Side-chain changes in a minibinder against mouse tRNA methyltransferase 10 homolog B

The target is the SAM-dependent TRM10-type methyltransferase domain of mouse tRNA methyltransferase 10 homolog B: TKEKLLEAKHSGPRLCVDLSMTQHMSKKELSRLAGQIRRLYGSNKKASRPFWICLTGFSTASPLYEECLRMNDGFSAYLLDVTEEDCFSLFPLETLVYLTPDSEHSLEDIDQSTVYVIGGLVDESIQKKVTFQKAREYSVKTARLPIQEYMIKRQNEKNYHSEILAINQVFDILSTYFETRNWPEALKKGVSPGKGYV

The starting design is a 92-residue minibinder: SMKKRTKELSKELLKVLKEQAEKVKGNKELEQQIIGAIEWAKFYIKKPKKPHNFFTYMLEYLAEYLKKRDGPDNPLYQLYLEYEKFIDELNN

Co-folded model of the target and the binder:
Amino acid sequence: TKEKLLEAKHSGPRLCVDLSMTQHMSKKELSRLAGQIRRLYGSNKKASRPFWICLTGFSTASPLYEECLRMNDGFSAYLLDVTEEDCFSLFPLETLVYLTPDSEHSLEDIDQSTVYVIGGLVDESIQKKVTFQKAREYSVKTARLPIQEYMIKRQNEKNYHSEILAINQVFDILSTYFETRNWPEALKKGVSPGKGYV
Amino acid sequence: SMKKRTKELSKELLKVLKEQAEKVKGNKELEQQIIGAIEWAKFYIKKPKKPHNFFTYMLEYLAEYLKKRDGPDNPLYQLYLEYEKFIDELNN
Repeated sequence: TKEKLLEAKHSGPRLCVDLSMTQHMSKKELSRLAGQIRRLYGSNKKASRPFWICLTGFSTASPLYEECLRMNDGFSAYLLDVTEEDCFSLFPLETLVYLTPDSEHSLEDIDQSTVYVIGGLVDESIQKKVTFQKAREYSVKTARLPIQEYMIKRQNEKNYHSEILAINQVFDILSTYFETRNWPEALKKGVSPGKGYV
Repeated sequence: SMKKRTKELSKELLKVLKEQAEKVKGNKELEQQIIGAIEWAKFYIKKPKKPHNFFTYMLEYLAEYLKKRDGPDNPLYQLYLEYEKFIDELNN
């Protein structure tokens, strides 16, 4: 609820969606990302223990902002922070954990001293390369979701699909884990059956 | 200037946050909040600029808890009131 979202300012874990990598995205990609932002916000609004969210690298004059307004009634009234500043200049680097599938470190827990960063990209190949390289350049801690530690590939599957998740799916996993402290339950929430895992 | 005032307040906040840290011991959520607030204070000492809302919210949470525990004379609560006035001036 909106009341729980406002309480998250003080007591909630902190999420940053890094929107600094959208300048070369097509209109179709911007629409997909805007939809993912809407779904991420909607999930947080319904959560029993919401995050407080900051959208960084996000100009109100950008095509992405216009797309968010066009697609999402009430976007301008969303209970979250918006800034043009880049997350690596805005936040103490020591408080950041950048979530990327290429990290050698699996995420073990979510705590309230940390700002968890999700890269706002929809292209799978760019997301892997850019987010890991960006975090490495700034010497920021990284983590990956522990998909392979807790989820089993289907035995009869001939092909497996990529583990790249939409940003709202990543959020659903984080939110469910924070509520339950149970990785298998959380991962099932975000990883669709079509990815070849159980 | 804004940068000078931010640096000065952050130095005072860092000192008081460390002094008050024992009072939140045993509460995991508050311990995590004060750990974060300490890192944010250090950050603004090194790179002074307009503080982000994450820092303000951490300070408010800690300050309100300590006010309830110790009363309105608690040092972190009093320093937070000075910080809040400063933030209000920046947002006008």

The site has a largely hydrophobic center made of target Trp52, Cys54, Leu90, Phe91, Pro92 and Val115, bordered by polar residues such as His10, Arg14, Asp81 and Gln112. The binder meets it with helices 2 and 3 and the loop between them. Every structure and every change in binding here is computed, not measured. Each mutant is built on and compared with the best design so far, the incumbent, and mutations are always in the binder.

In this binder, combining glutamate 22 to lysine, glutamate 39 to aspartate and tryptophan 40 to tyrosine is predicted to reduce binding sharply. Position 22, on helix 1, has no lasting contact with the target. On helix 2, Asp39 stays near the like charge of target Glu94, and Tyr40 still rests on target Phe91 and Pro92. Binder Glu29 and Gln32 stop packing against target Gln112, which may matter, but no single mutation can be blamed.

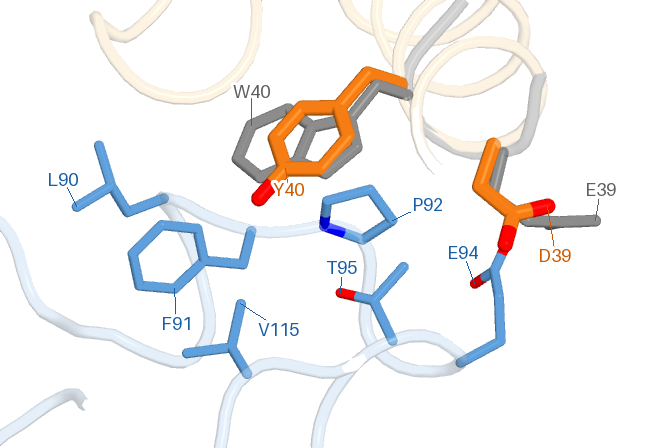
Tryptophan 40 to tyrosine and glutamate 39 to aspartate near target Phe91, Pro92 and Glu94, with old side chains gray, new ones orange and target residues blue. Each close-up shows one of several predicted models, with close polar atoms joined by dashes; the text goes by what most predictions agree on, which may be fewer bonds.

The phenylalanine 54 to leucine variant is expected to leave this binder less able to bind the target. From helix 3, Phe54 reaches target Arg14, Trp52, Cys54, Phe91 and Val115. Leucine keeps only Arg14 and Phe91, so it is probably too small to fill this hydrophobic pocket.

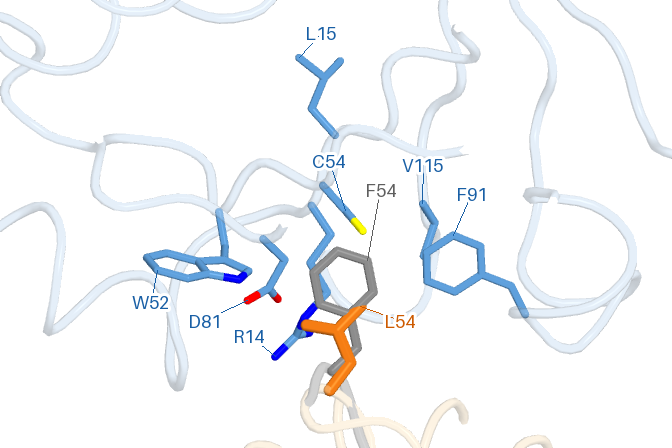
Phenylalanine 54 to leucine among target Arg14, Trp52, Cys54 and Phe91.

With tryptophan 40 changed to phenylalanine, the modelled binder appears to outbind the incumbent. The smaller ring holds on to target Phe91 and Pro92 and adds Thr95, suggesting that it sits more comfortably on this patch than the bulky indole. Phe40 is carried forward.

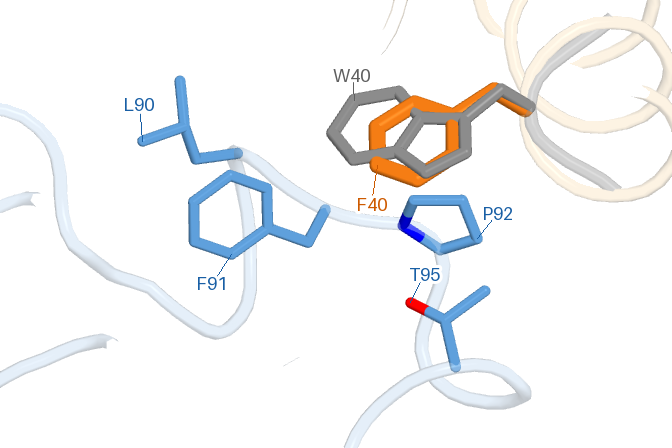
Tryptophan 40 to phenylalanine against target Phe91, Pro92 and Thr95.

The binder with phenylalanine 40 to tyrosine and histidine 52 to alanine is predicted to outbind the incumbent. Tyr40 has the same partners as Phe40. In the binder's loop, Ala52 gives up target Cys54 but stays against Leu90 and Phe91. New hydrogen bonds join binder Lys49 to target Ser89 and binder Tyr57 to target Asp81, perhaps because a smaller residue lets the loop settle. Both mutations are kept.

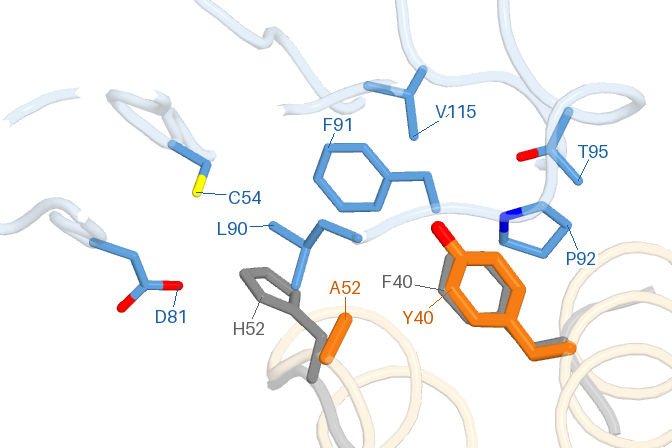
Phenylalanine 40 to tyrosine and histidine 52 to alanine around target Leu90, Phe91 and Pro92.

Pairing phenylalanine 43 to isoleucine with tyrosine 61 to leucine greatly reduces computed binding. In the incumbent, Phe43 on helix 2 covers target Phe91 and Pro92, while Tyr61 on helix 3 lies against target His10 and Ser11. The mutant cannot be placed reliably on the target, so its contacts are unknown. Losing either flat aromatic face, or both, could be responsible.

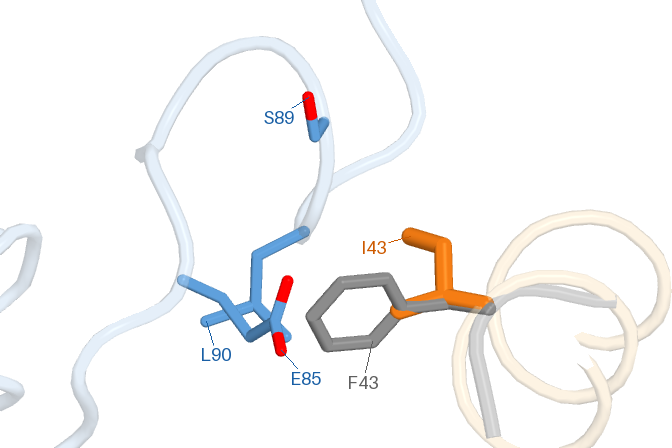
Phenylalanine 43 to isoleucine near target Glu85, Ser89 and Leu90, with the old binder overlaid on the new pose.

The variant with glutamate 12 to lysine, tyrosine 40 to phenylalanine and phenylalanine 54 to tryptophan is predicted to be less able to bind. Position 12 is off the interface, and Phe40 lets go of target Thr95. Trp54 keeps the old pocket contacts, adds target Leu15 and Ile53, and hydrogen bonds to Asp81. However, binder Glu29 loses its salt bridge to target Arg49, and binder Gln33 its hydrogen bond to target Arg14. A fuller pocket evidently does not guarantee a better design.

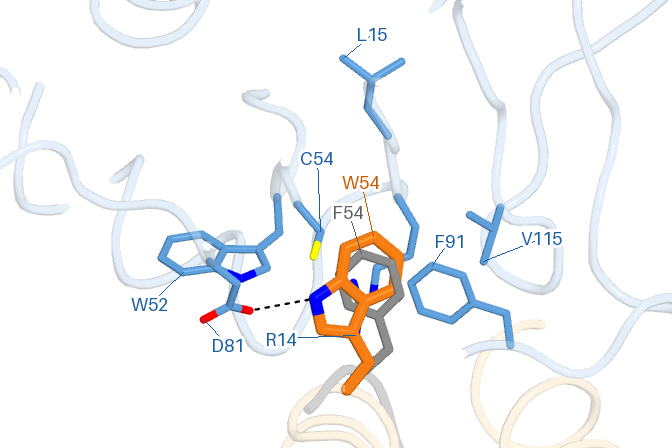
Phenylalanine 54 to tryptophan among target Leu15, Trp52, Asp81 and Phe91.

With alanine 52 changed back to histidine, the binder appears in the prediction to fall far short of the incumbent. Either residue touches target Leu90 and Phe91, but with histidine binder Tyr40 comes off target Thr95 and binder Lys49 loses a hydrogen bond to target Ser89. This reversal isolates the value of Ala52. The likely explanation is that the imidazole adds bulk that unsettles neighboring contacts.

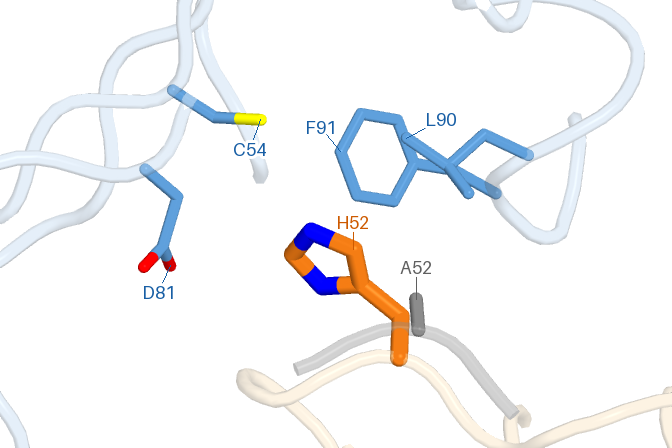
Alanine 52 to histidine beside target Leu90 and Phe91.

The binder with tyrosine 40 to valine, phenylalanine 54 to leucine and methionine 58 to tryptophan is computed to underperform the incumbent by a wide margin. Val40 no longer reaches target Thr95, and Leu54 again misses target Trp52, Cys54 and Val115. Trp58, on helix 3, leans on target Arg14, which methionine only grazes, but that seems a poor return for shrinking two aromatic side chains.

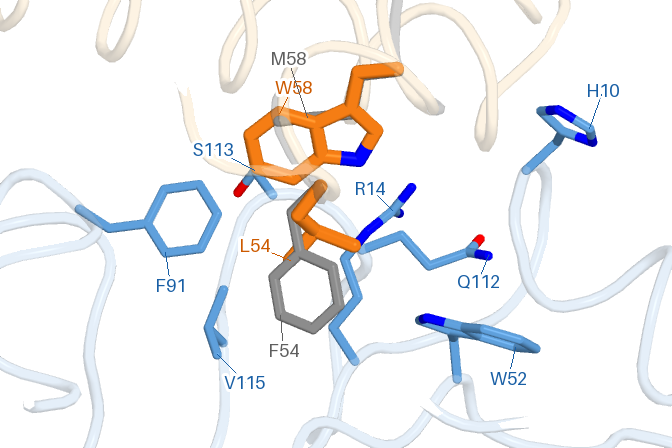
Phenylalanine 54 to leucine and methionine 58 to tryptophan near target Arg14, Trp52 and Phe91.

In this binder, glutamine 32 to serine plus glutamate 39 to isoleucine is predicted to reduce binding. Gln32, on helix 2, lies against target Asp111 and Gln112 and hydrogen bonds to the latter's backbone, whereas the short serine hardly reaches that loop. Ile39 replaces a like-charge pairing with packing against target Pro92 and Glu94. That sounds helpful, so Ser32 is the likelier cause, although neither is tested alone.

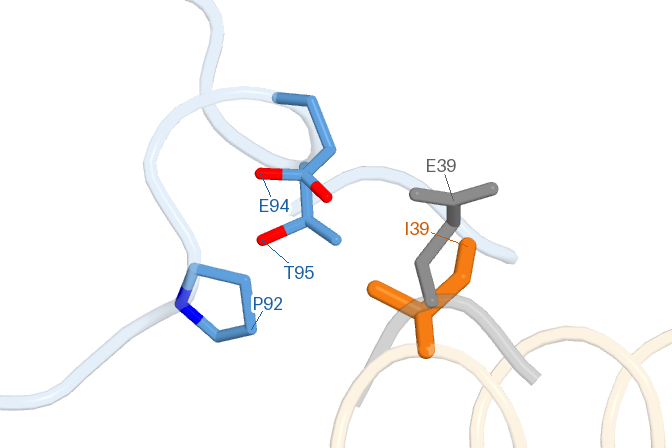
Glutamate 39 to isoleucine beside target Pro92, Glu94 and Thr95.

Changing phenylalanine 54 to arginine and tyrosine 57 to phenylalanine is expected to leave the binder far less able to bind. Arg54 abandons the hydrophobic pocket for the backbone of target Ser11 and Gln112, and puts a positive charge near target Arg14. Phe57 lacks the hydroxyl that bonds to target Asp81, and moves from target Lys9 and Trp52 to His10 and Ser11. The whole binder shifts, plausibly because its central anchor is gone.

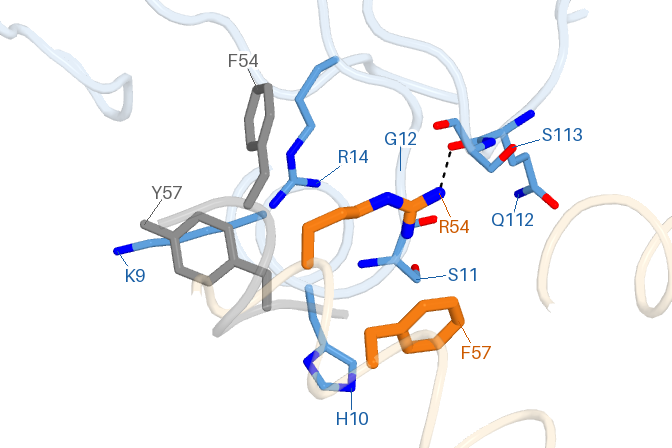
Phenylalanine 54 to arginine and tyrosine 57 to phenylalanine near target His10, Ser11, Arg14 and Gln112.

With phenylalanine 43 changed to methionine, the modelled binder appears to underperform the incumbent slightly. Methionine covers the same target residues, Phe91 and Pro92, while contacts around binder Glu29 and Gln32 rearrange. A flexible hydrophobic chain seems to do most of the ring's job.

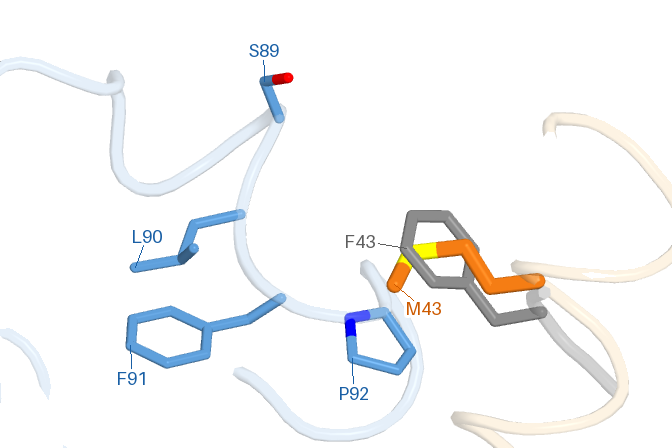
Phenylalanine 43 to methionine against target Phe91 and Pro92.

The binder with glutamine 32 to glutamate, lysine 49 to arginine and phenylalanine 54 to leucine is predicted to roughly match the incumbent, which stays. Glu32 preserves glutamine's contacts despite the nearby negative charge of target Asp111. Arg49 keeps the loop's salt bridge to target Glu85 and adds packing on target Leu90. Leu54 sheds the same pocket contacts as before, so the other mutations presumably offset it, though the contacts do not settle how.

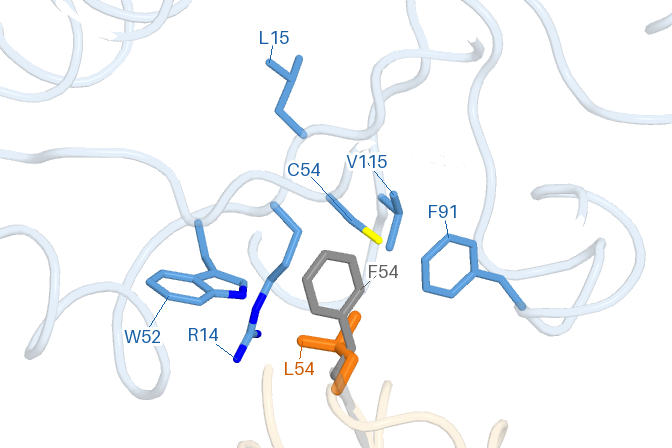
Phenylalanine 54 to leucine with target Arg14, Trp52, Phe91 and Val115.

Together, glycine 36 to alanine, glutamate 39 to leucine and alanine 52 to histidine reduce predicted binding. Ala36 gives helix 2 firmer contact with target Ser113, and Leu39 meets target Glu94 and Thr95 without charge repulsion. As in the earlier histidine reversal, though, binder Tyr40 loses target Thr95. His52 is costly alone and may hide any benefit from the other two.

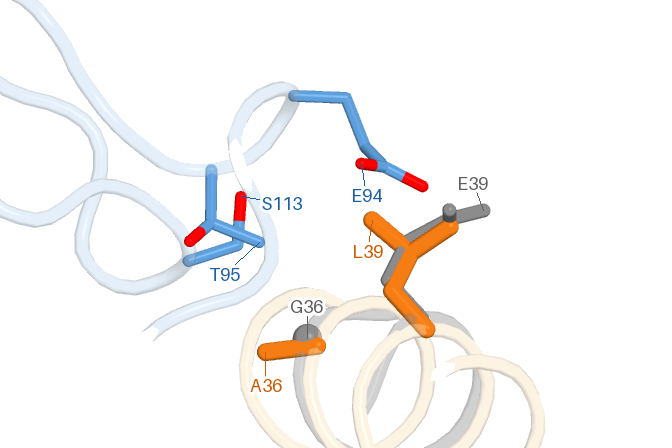
Glutamate 39 to leucine and glycine 36 to alanine beside target Glu94, Thr95 and Ser113.

The variant with glutamate 12 to lysine, glutamine 33 to asparagine and isoleucine 38 to lysine is expected to be about as able to bind as the incumbent, and is not kept. Positions 12 and 38 make no steady contact before or after, which probably explains their tolerance. The shorter Asn33 still hydrogen bonds to target Arg14 but misses the backbone of target His10, at little apparent cost.

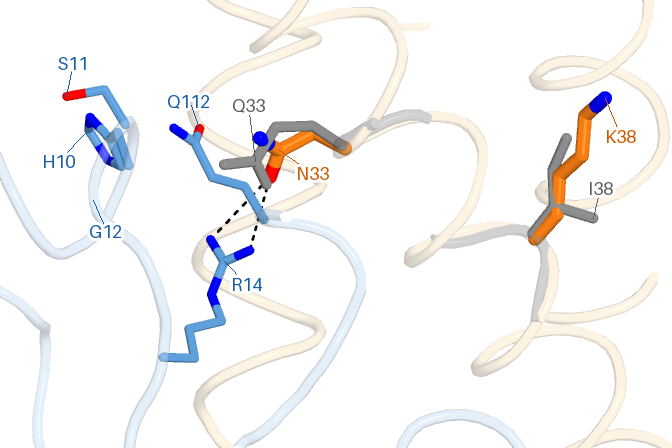
Glutamine 33 to asparagine and isoleucine 38 to lysine, shown with target His10, Arg14 and Gln112.

With phenylalanine 54 changed to valine, the binder appears in the prediction to underperform the incumbent. Like leucine, valine retains target Arg14 and Phe91 but cannot reach Trp52, Cys54 or Val115. Hydrophobicity alone seems to be no substitute for a ring here.

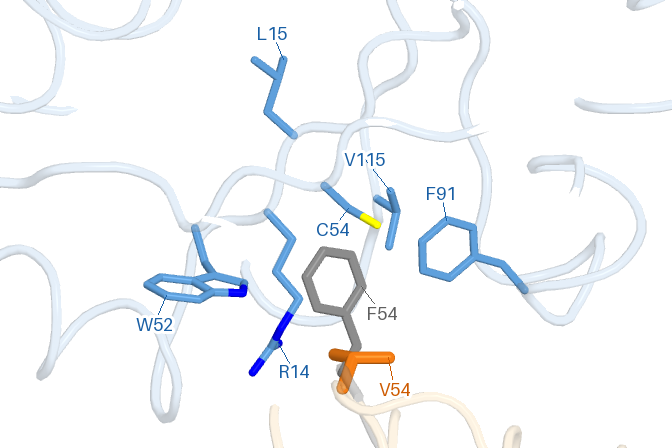
Phenylalanine 54 to valine among target Arg14, Trp52, Cys54 and Phe91.

The binder with tyrosine 40 to phenylalanine, phenylalanine 54 to tryptophan and methionine 58 to arginine is predicted to outbind the incumbent slightly, and all three are kept. Phe40 drops target Thr95, while Trp54 fills the pocket, adding target Ile53 and a hydrogen bond to Asp81. Where methionine only brushes target Arg14, Arg58 hydrogen bonds to the backbone of target His10, Gly12 and Gln112 and to the Gln112 side chain, despite the like charge of Arg14. The earlier Phe40 and Trp54 mutant lacks this network, so Arg58 is the likely difference, although that mutant also carries Lys12.

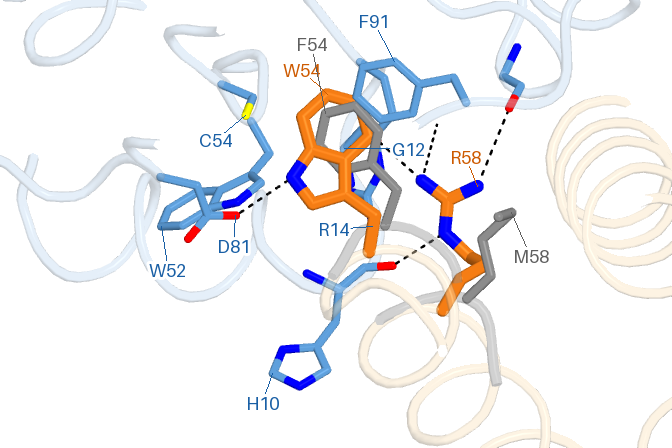
Phenylalanine 54 to tryptophan and methionine 58 to arginine among target His10, Gly12, Trp52, Asp81 and Gln112.

That mutant is the best design overall. It differs from the start by Phe40, Ala52, Trp54 and Arg58, has a confidently modelled interface, and is predicted to bind far better than the starting design.

Its sequence is: SMKKRTKELSKELLKVLKEQAEKVKGNKELEQQIIGAIEFAKFYIKKPKKPANWFTYRLEYLAEYLKKRDGPDNPLYQLYLEYEKFIDELNN

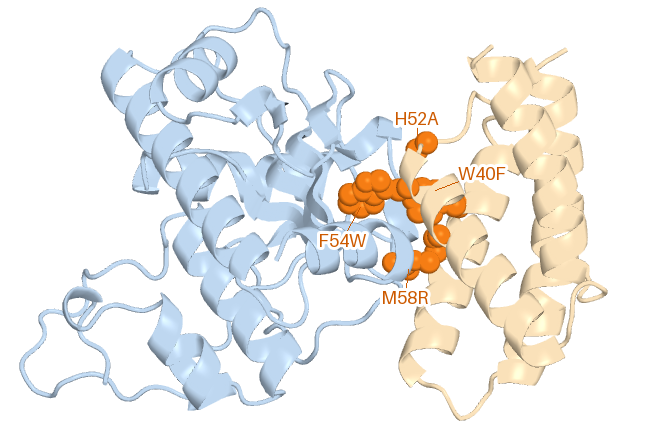
The final complex, with the target pale blue, the binder pale orange and side chains that differ from the start as orange spheres.

Against this target, the predictions favor a large aromatic at binder position 54, in the pocket lined by target Trp52, Cys54, Phe91 and Val115. Phenylalanine serves, and tryptophan comes out ahead only in the mutant that also has Arg58. They favor a six-membered ring at position 40 and phenylalanine at 43, with methionine close behind, over target Phe91 and Pro92. Binder position 52 does better small, as alanine.

Around that core, they favor long polar side chains: binder Gln32 and Arg58 bonding to the target backbone, and a positive residue at 49 facing target Glu85. Binder Tyr57 and Tyr61 look worth keeping, though each is changed only alongside another mutation. The predictions argue against histidine at 52 and small aliphatic or positively charged residues at 54, and show no net gain from the combinations that remove the charge at 39.